Mutational analysis of a nanobody designed against a thioesterase domain-containing protein

Target, a thioesterase domain-containing protein: MDDYKEKILKVCNESSKNTLMQTLEIDYVDIGEDFLVGRMPVSPKVHQPDGVLHGGATVALAESVGSMASYIFMDAEKLFVRGIEISANHVKSVKEGYVYARASFLHKGRTTQLWEIKITDEEKNLISICKLTTVALPRK

Starting nanobody (VHH, numbered sequentially): EVQLVESGGGLVQPGRSLTLSCAASGFTVSTWVLGWYRQAPGKQRELVAAIFKALKLYADSVKGRFTISRDNAKNSIYLQMNSLRPEDTALYYCAAYTYELDREYWGQGTQVTVSS

Backbone model:
């Protein structure tokens, strides 16, 4: 394996400085031809009152990874890409460790894209399933 | 068959600019990781710049001076080298990587010499 993957991920992670991604400690850990993976630690700062990962924090992770994927895979030099809707179904609680978000296309239209973002724990159990809709418009 | 052909090298004075081109065949530049490496005499080959989809990355020594770009219609990538320094003197290689095959492909190289 060439060091390209590690360098690409470094660029992605440098973009997180002074953003919500830094606040939540989201880092990008894997990338392939058409997918991006990020992770977030689960600690009290992202718990809801019952002491488990807040569903909203999970969605923040999902939107962050999906938006970065849309920037990367929709050729953002020529296109302005914006998320317009995100949905989530939370199916398992997590108290600690890391959660991983894997974003990939469900539909790659010229104008509209639908992203699947699977959220898993360290053992690859499904925590949440998210969908992000993005629109891509030409930049001026 | 995958081929990468570099061009645009030459002898230039310090502070001047030069543009390298890499024409690709046998694959589509928009779907692979492409980049420029350089090797000076007696030194190890180092990554100069790479492009993957919308992402661009640069070696610290060239940030702000070099720009990588891609032209999908010509199936080519370019390296714009501004404010050239003697230490940029090297053989510059175009390289391509595909996640699907986990394989690297290399061009023959084009010489850049920065000298008074």
């Amino acid at each position: 394996m060439d060091d390209y993957k590690e360098k690409i991920l470094k660029v992605c992670n440098e973009s997180s400085k002074n953003t919500l991604m830094q606040t939540l400690e989201i880092d990008y850990v894997d990338i392939g031809e058409d997918f991006l993976v990020g992770r977030m630690p689960v600690s009290p700062k992202v718990h809801q009152p019952d002491g488990v990962l807040h569903g909203g924090a999970t969605v923040a992770l999902a939107e962050s990874v999906g938006s970065m994927a849309s920037y990367i895979f929709m050729d953002a030099e020529k296109l302005f890409v914006r998320g317009i809707e995100i949905s989530a179904n939370h199916v398992k609680s997590v108290k600690e460790g890391y959660v991983y978000a894997r974003a990939s296309f469900l539909h790659k239209g010229r104008t509209t894209q639908l992203w699947e973002i699977k959220i898993t724990d360290e053992e690859k159990n499904l925590i949440s399933i998210c969908k992000l809709t993005t629109v891509a418009l030409p930049r001026k | 068959e995958v081929q990468l052909v570099e061009s645009g090298g030459g002898l230039v004075q310090p502070g001047r600019s030069l543009t390298l081109s890499c024409a690709a065949s046998g694959f589509t530049v928009s779907t692979w990781v492409l980049g420029w490496y350089r090797q000076a005499p007696g030194k190890q080959r180092e990554l100069v710049a790479a492009i993957f989809k919308a992402l661009k990355l640069y070696a610290d020594s060239v940030k702000g001076r070099f720009t990588i770009s891609r032209d999908n219609a010509k199936n080519s990538i370019y390296l714009q080298m501004n404010s050239l320094r003697p230490e940029d003197t090297a053989l510059y290689y175009c390289a391509a990587y595909t996640y699907e095959l986990d394989r690297e492909y290399w061009g023959q190289g084009t010489q850049v010499t920065v000298s008074s």

No experiment was performed; all structures and effects on binding were predicted by a model.

(1) The result for F52N was much poorer predicted binding. In the starting design, F52 of CDR2 lay against target I8, I31 and F73, whereas the asparagine variant could not be placed reliably. A small amide was presumably a poor match for these hydrophobic side chains. The starting design remained the incumbent.

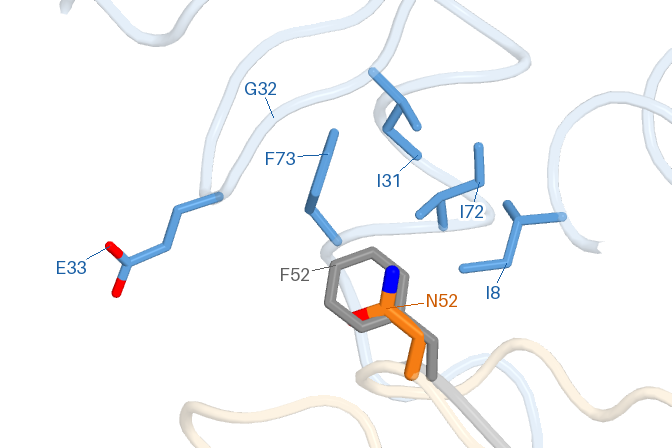
F52N, with the old side chain in gray, the new one in orange and target residues, including I8, I31 and F73, in blue. In every panel, a dashed line is a polar contact in that particular model; the text goes by what most predictions agree on, which may be fewer bonds.

(2) Y99F was predicted to strengthen binding. In CDR3, tyrosine had contacted target K5 and G32; phenylalanine kept both and added I8 and E33, although binder A50 lost contact with target Y4. Removing the hydroxyl may have let the ring settle against nonpolar surface without burying a polar group. This variant became the incumbent.

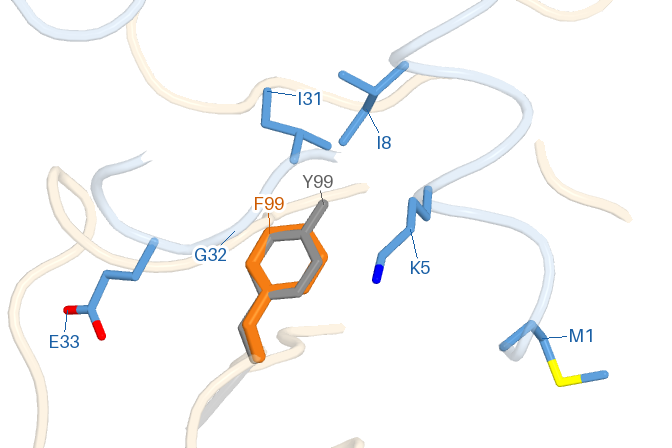
Y99F beside target K5, I8, G32 and E33.

(3) With F52K, predicted binding deteriorated sharply relative to the incumbent. The phenyl ring had rested on target I8, I31 and F73, and no dependable complex was obtained with lysine. Despite its long aliphatic stem, lysine would likely have brought an uncompensated charge into this patch.

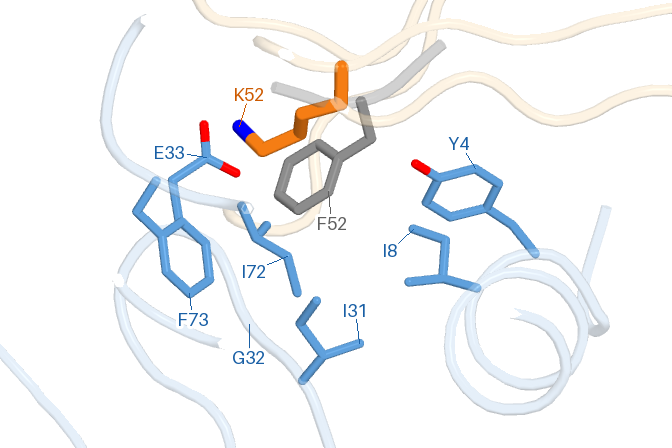
F52K with target I8, I31, I72 and F73.

(4) The L55D variant, built from the incumbent, was predicted to be much the weaker binder. L55 of CDR2 had contacted target Y71 and I72; with aspartate, the binding geometry was uncertain. The cost of stripping water from a carboxylate beside these largely nonpolar residues was a plausible cause.

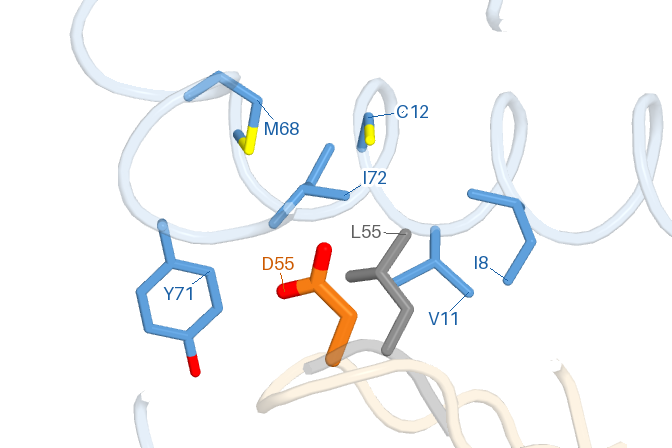
L55D near target V11, C12, Y71 and I72.

(5) For the variant combining F52I and L55I, computed affinity fell steeply. The original residues had covered target I8, I31 and F73 (from position 52) and Y71 and I72 (from position 55), and the variant had no well-defined placement. Both mutations preserved hydrophobicity, which suggested a problem of shape or size, but their effects could not be separated.

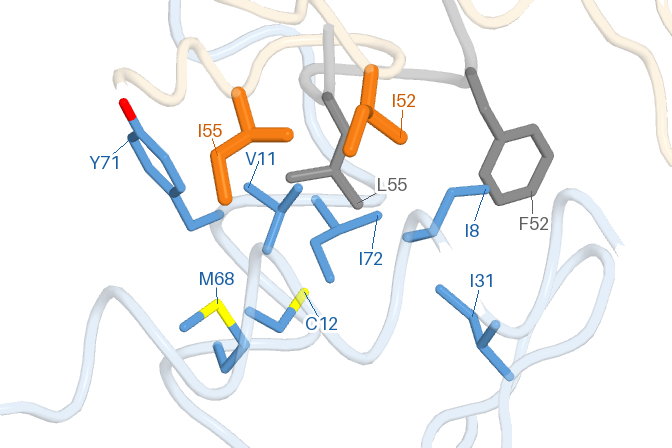
F52I and L55I among target I8, V11, I31, Y71 and I72.

(6) What F52Y and E104D did together was greatly reduce predicted binding. Y52 kept target I8 and F73 and hydrogen-bonded to the backbone of target G32 and E33, but lost I31. In CDR3, E104 had rested against target M1, whereas D104 only grazed target Y4. The new hydrogen bonds apparently did not offset the pair's losses.

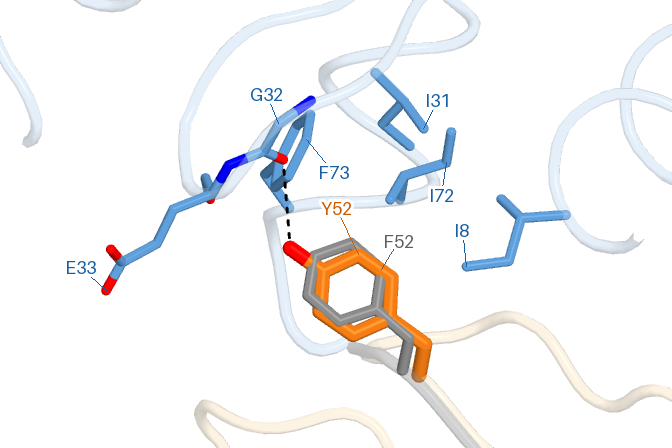
F52Y beside target I8, I31, G32, E33 and F73.

(7) The net result of T31I with F52Y was poorer predicted binding. Position 31 of CDR1 made only marginal contact with target E33 before and after. Y52 again lost target I31 and bonded to the backbone of target G32. The recurrence pointed to the added hydroxyl disturbing a close hydrophobic fit, although F52Y was not tested alone.

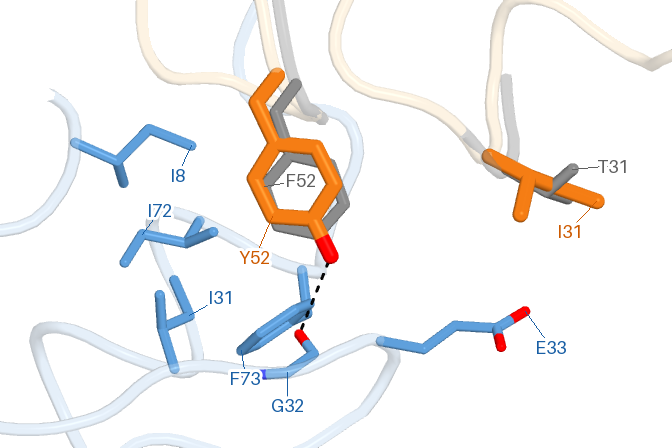
T31I and F52Y with target I8, I31, G32, E33 and F73.

(8) F52P with A54Y was expected to impair binding severely. Proline retained only target I8, giving up I31 and F73. In the same loop, Y54 preserved the backbone hydrogen bond to target I72 but exchanged alanine's packing against Y71 and I72 for F73, M74 and D75. Loss of the ring, backbone restriction by proline or the bulk of tyrosine could each have contributed.

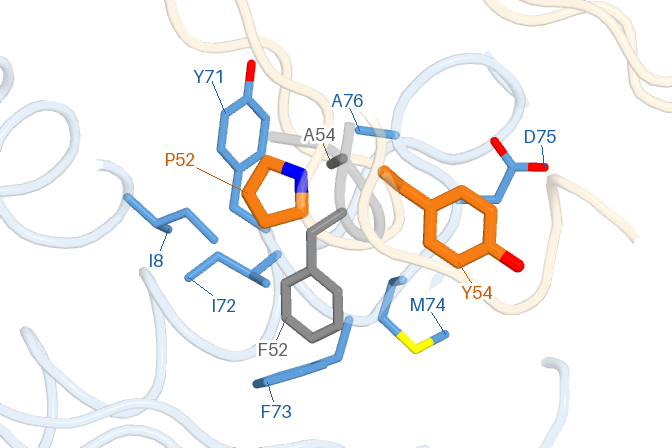
F52P and A54Y near target I8, Y71, I72, F73, M74 and D75.

(9) With F99L, modelled binding deteriorated relative to the incumbent. Leucine still met target K5 and G32 but no longer reached I8 or E33. A branched aliphatic side chain seemed to cover this surface less well than a flat ring.

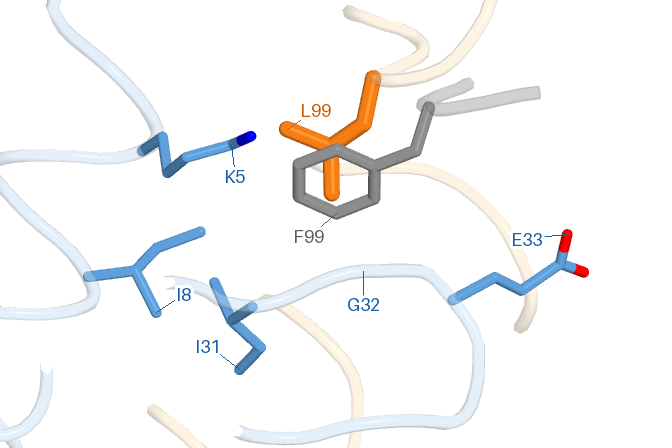
F99L with target K5, I8, G32 and E33.

(10) The F52V variant was derived from the incumbent and was expected to bind far more weakly. No reliable arrangement emerged to replace the ring's contacts with target I8, I31 and F73. Valine, though hydrophobic, was probably too short to span them.

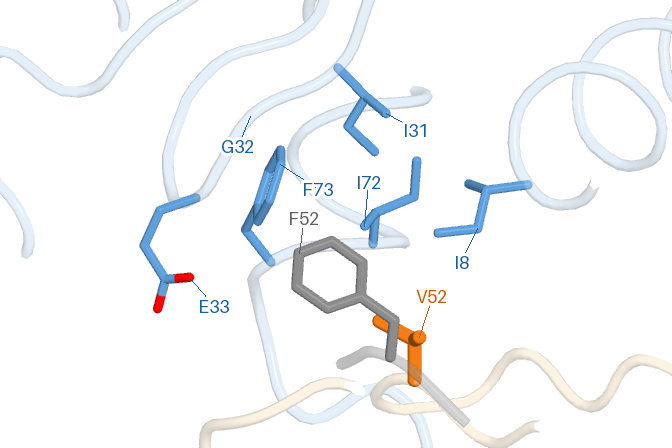
F52V beside target I8, I31 and F73.

(11) For the E104D variant, predicted affinity stayed about level. The shorter acid only brushed target M1 and Y4, where glutamate had packed against M1, and binder W106 gained contact with that methionine. This tolerance suggested that F52Y had been the main liability in variant 6. E104D was not retained.

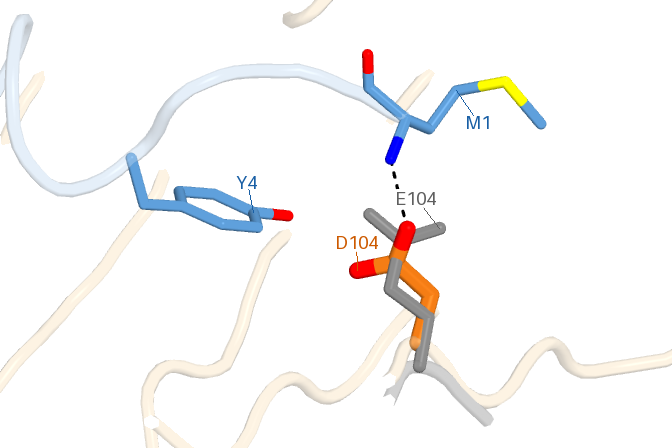
E104D near target M1 and Y4.

(12) The effect of F99N was to reduce predicted binding drastically. Phenylalanine had contacted target K5, I8, G32 and E33, while the asparagine variant gave no trustworthy complex. Although two of these neighbors were charged, the position appeared to need nonpolar area, which their methylene groups could also contact.

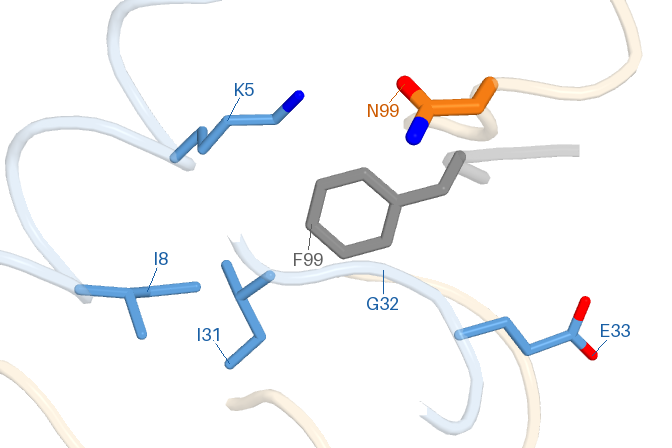
F99N among target K5, I8, G32 and E33.

(13) The outcome of K53Q with L57Y was improved predicted binding. In CDR2, Q53 contacted target I72 and F73 as lysine had, and Y57 kept target K7 and V11 but lost I8. Binder V33 gained contact with target I8, as did framework L47 with target Y4. Removing a charge beside hydrophobic residues may have helped, as may laying a ring along the stem of target K7, but neither mutation was isolated. Both joined Y99F in the incumbent.

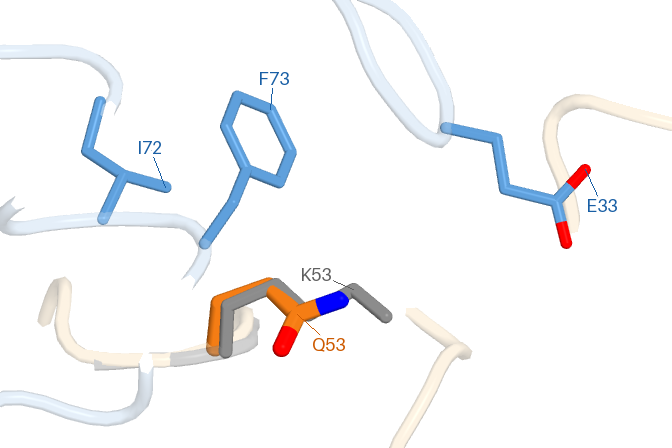
K53Q beside target E33, I72 and F73.

(14) L55I was predicted to improve binding. Leucine had contacted target C12, Y71 and I72; isoleucine held all three and added I8 and V11, while binder L47 lost target K7. Branching nearer the backbone seemed to fill the space between the two target helices better. The result also implicated F52I in the loss in variant 5, albeit on a different background. L55I was carried forward.

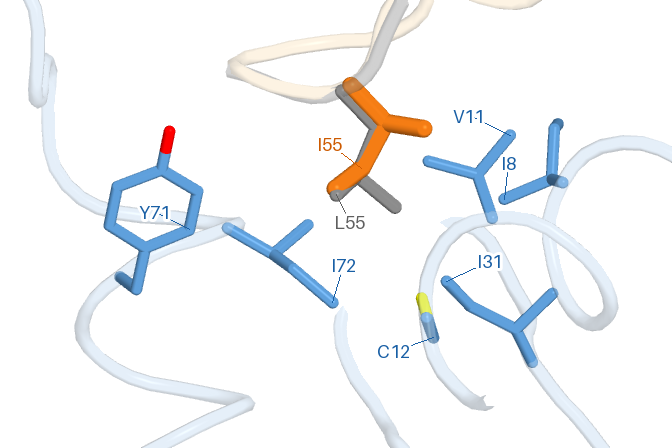
L55I with target I8, V11, C12, Y71 and I72.

(15) When F99L was introduced into this incumbent, computed binding deteriorated sharply. Here both phenylalanine and leucine contacted target K5 and G32, and binder E104 gained contact with target Y4. The contacts did not explain the loss, although its direction agreed with variant 9.

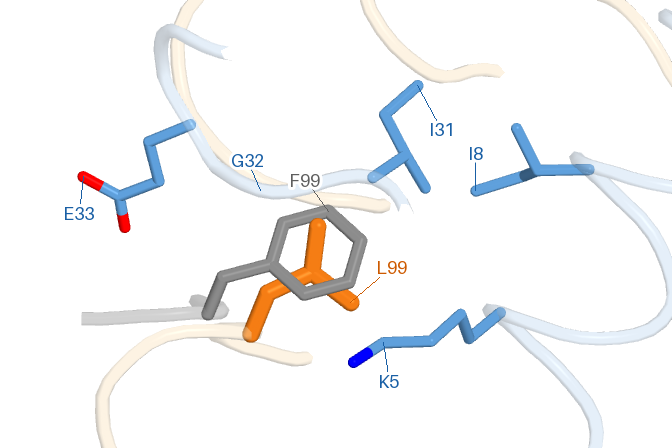
F99L near target K5, I8 and G32.

(16) The variant with Y97P and D102S, built from the incumbent, was the weaker binder by prediction. Y97 of CDR3 had covered target M1 and Y4, whereas proline reached only Y4. The faint contact of D102 with target M1 disappeared with serine, and binder L47 regained target K7. Reduced aromatic packing or an altered loop backbone may have been responsible, but a contribution from D102S could not be excluded.

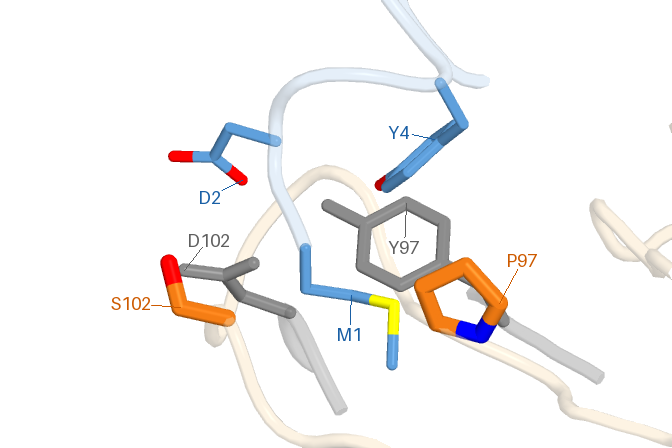
Y97P and D102S beside target M1, D2 and Y4.

The best design overall was variant 14, carrying K53Q, L55I, L57Y and Y99F. It was predicted to bind far better than the starting nanobody, and its interface was modelled with confidence.

Final nanobody: EVQLVESGGGLVQPGRSLTLSCAASGFTVSTWVLGWYRQAPGKQRELVAAIFQAIKYYADSVKGRFTISRDNAKNSIYLQMNSLRPEDTALYYCAAYTFELDREYWGQGTQVTVSS

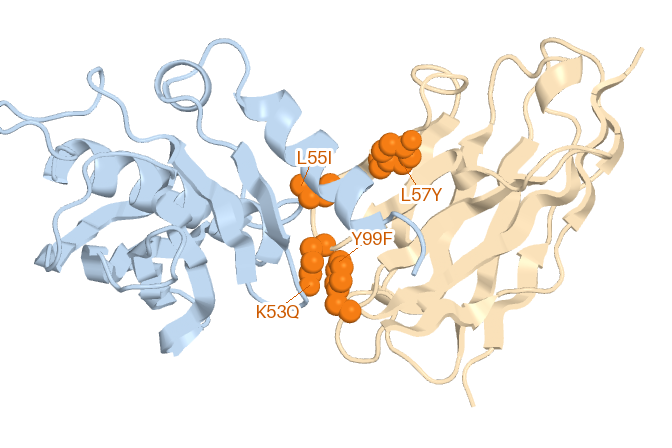
The final complex, with the target in pale blue, the binder in pale orange and the side chains changed by K53Q, L55I, L57Y and Y99F as orange spheres.

Overall, the predictions favored closely fitted nonpolar side chains against the target's Y4, I8, V11, I31 and Y71 to F73. Binder position 52 called for phenylalanine, spanning target I8, I31 and F73; every variant that replaced it fared worse. Position 99 also did best with phenylalanine, against target K5 and G32, and position 55 with isoleucine between the helices. Q53 and Y57 were favored as a pair.

The rest of the modelled interface included binder V33, Y37, L47, A50 and Y97 around target Y4, a backbone hydrogen bond from A54 to target I72, and a salt bridge from K56 to target E77, none of which was tested individually. The predictions disfavored small polar side chains at positions 52 and 99, the charges tried at 52 and 55, smaller aliphatic substitutes for either phenylalanine, and both proline-containing variants. Variants that gained hydrogen bonds at position 52 at the expense of hydrophobic contact were also expected to bind less well.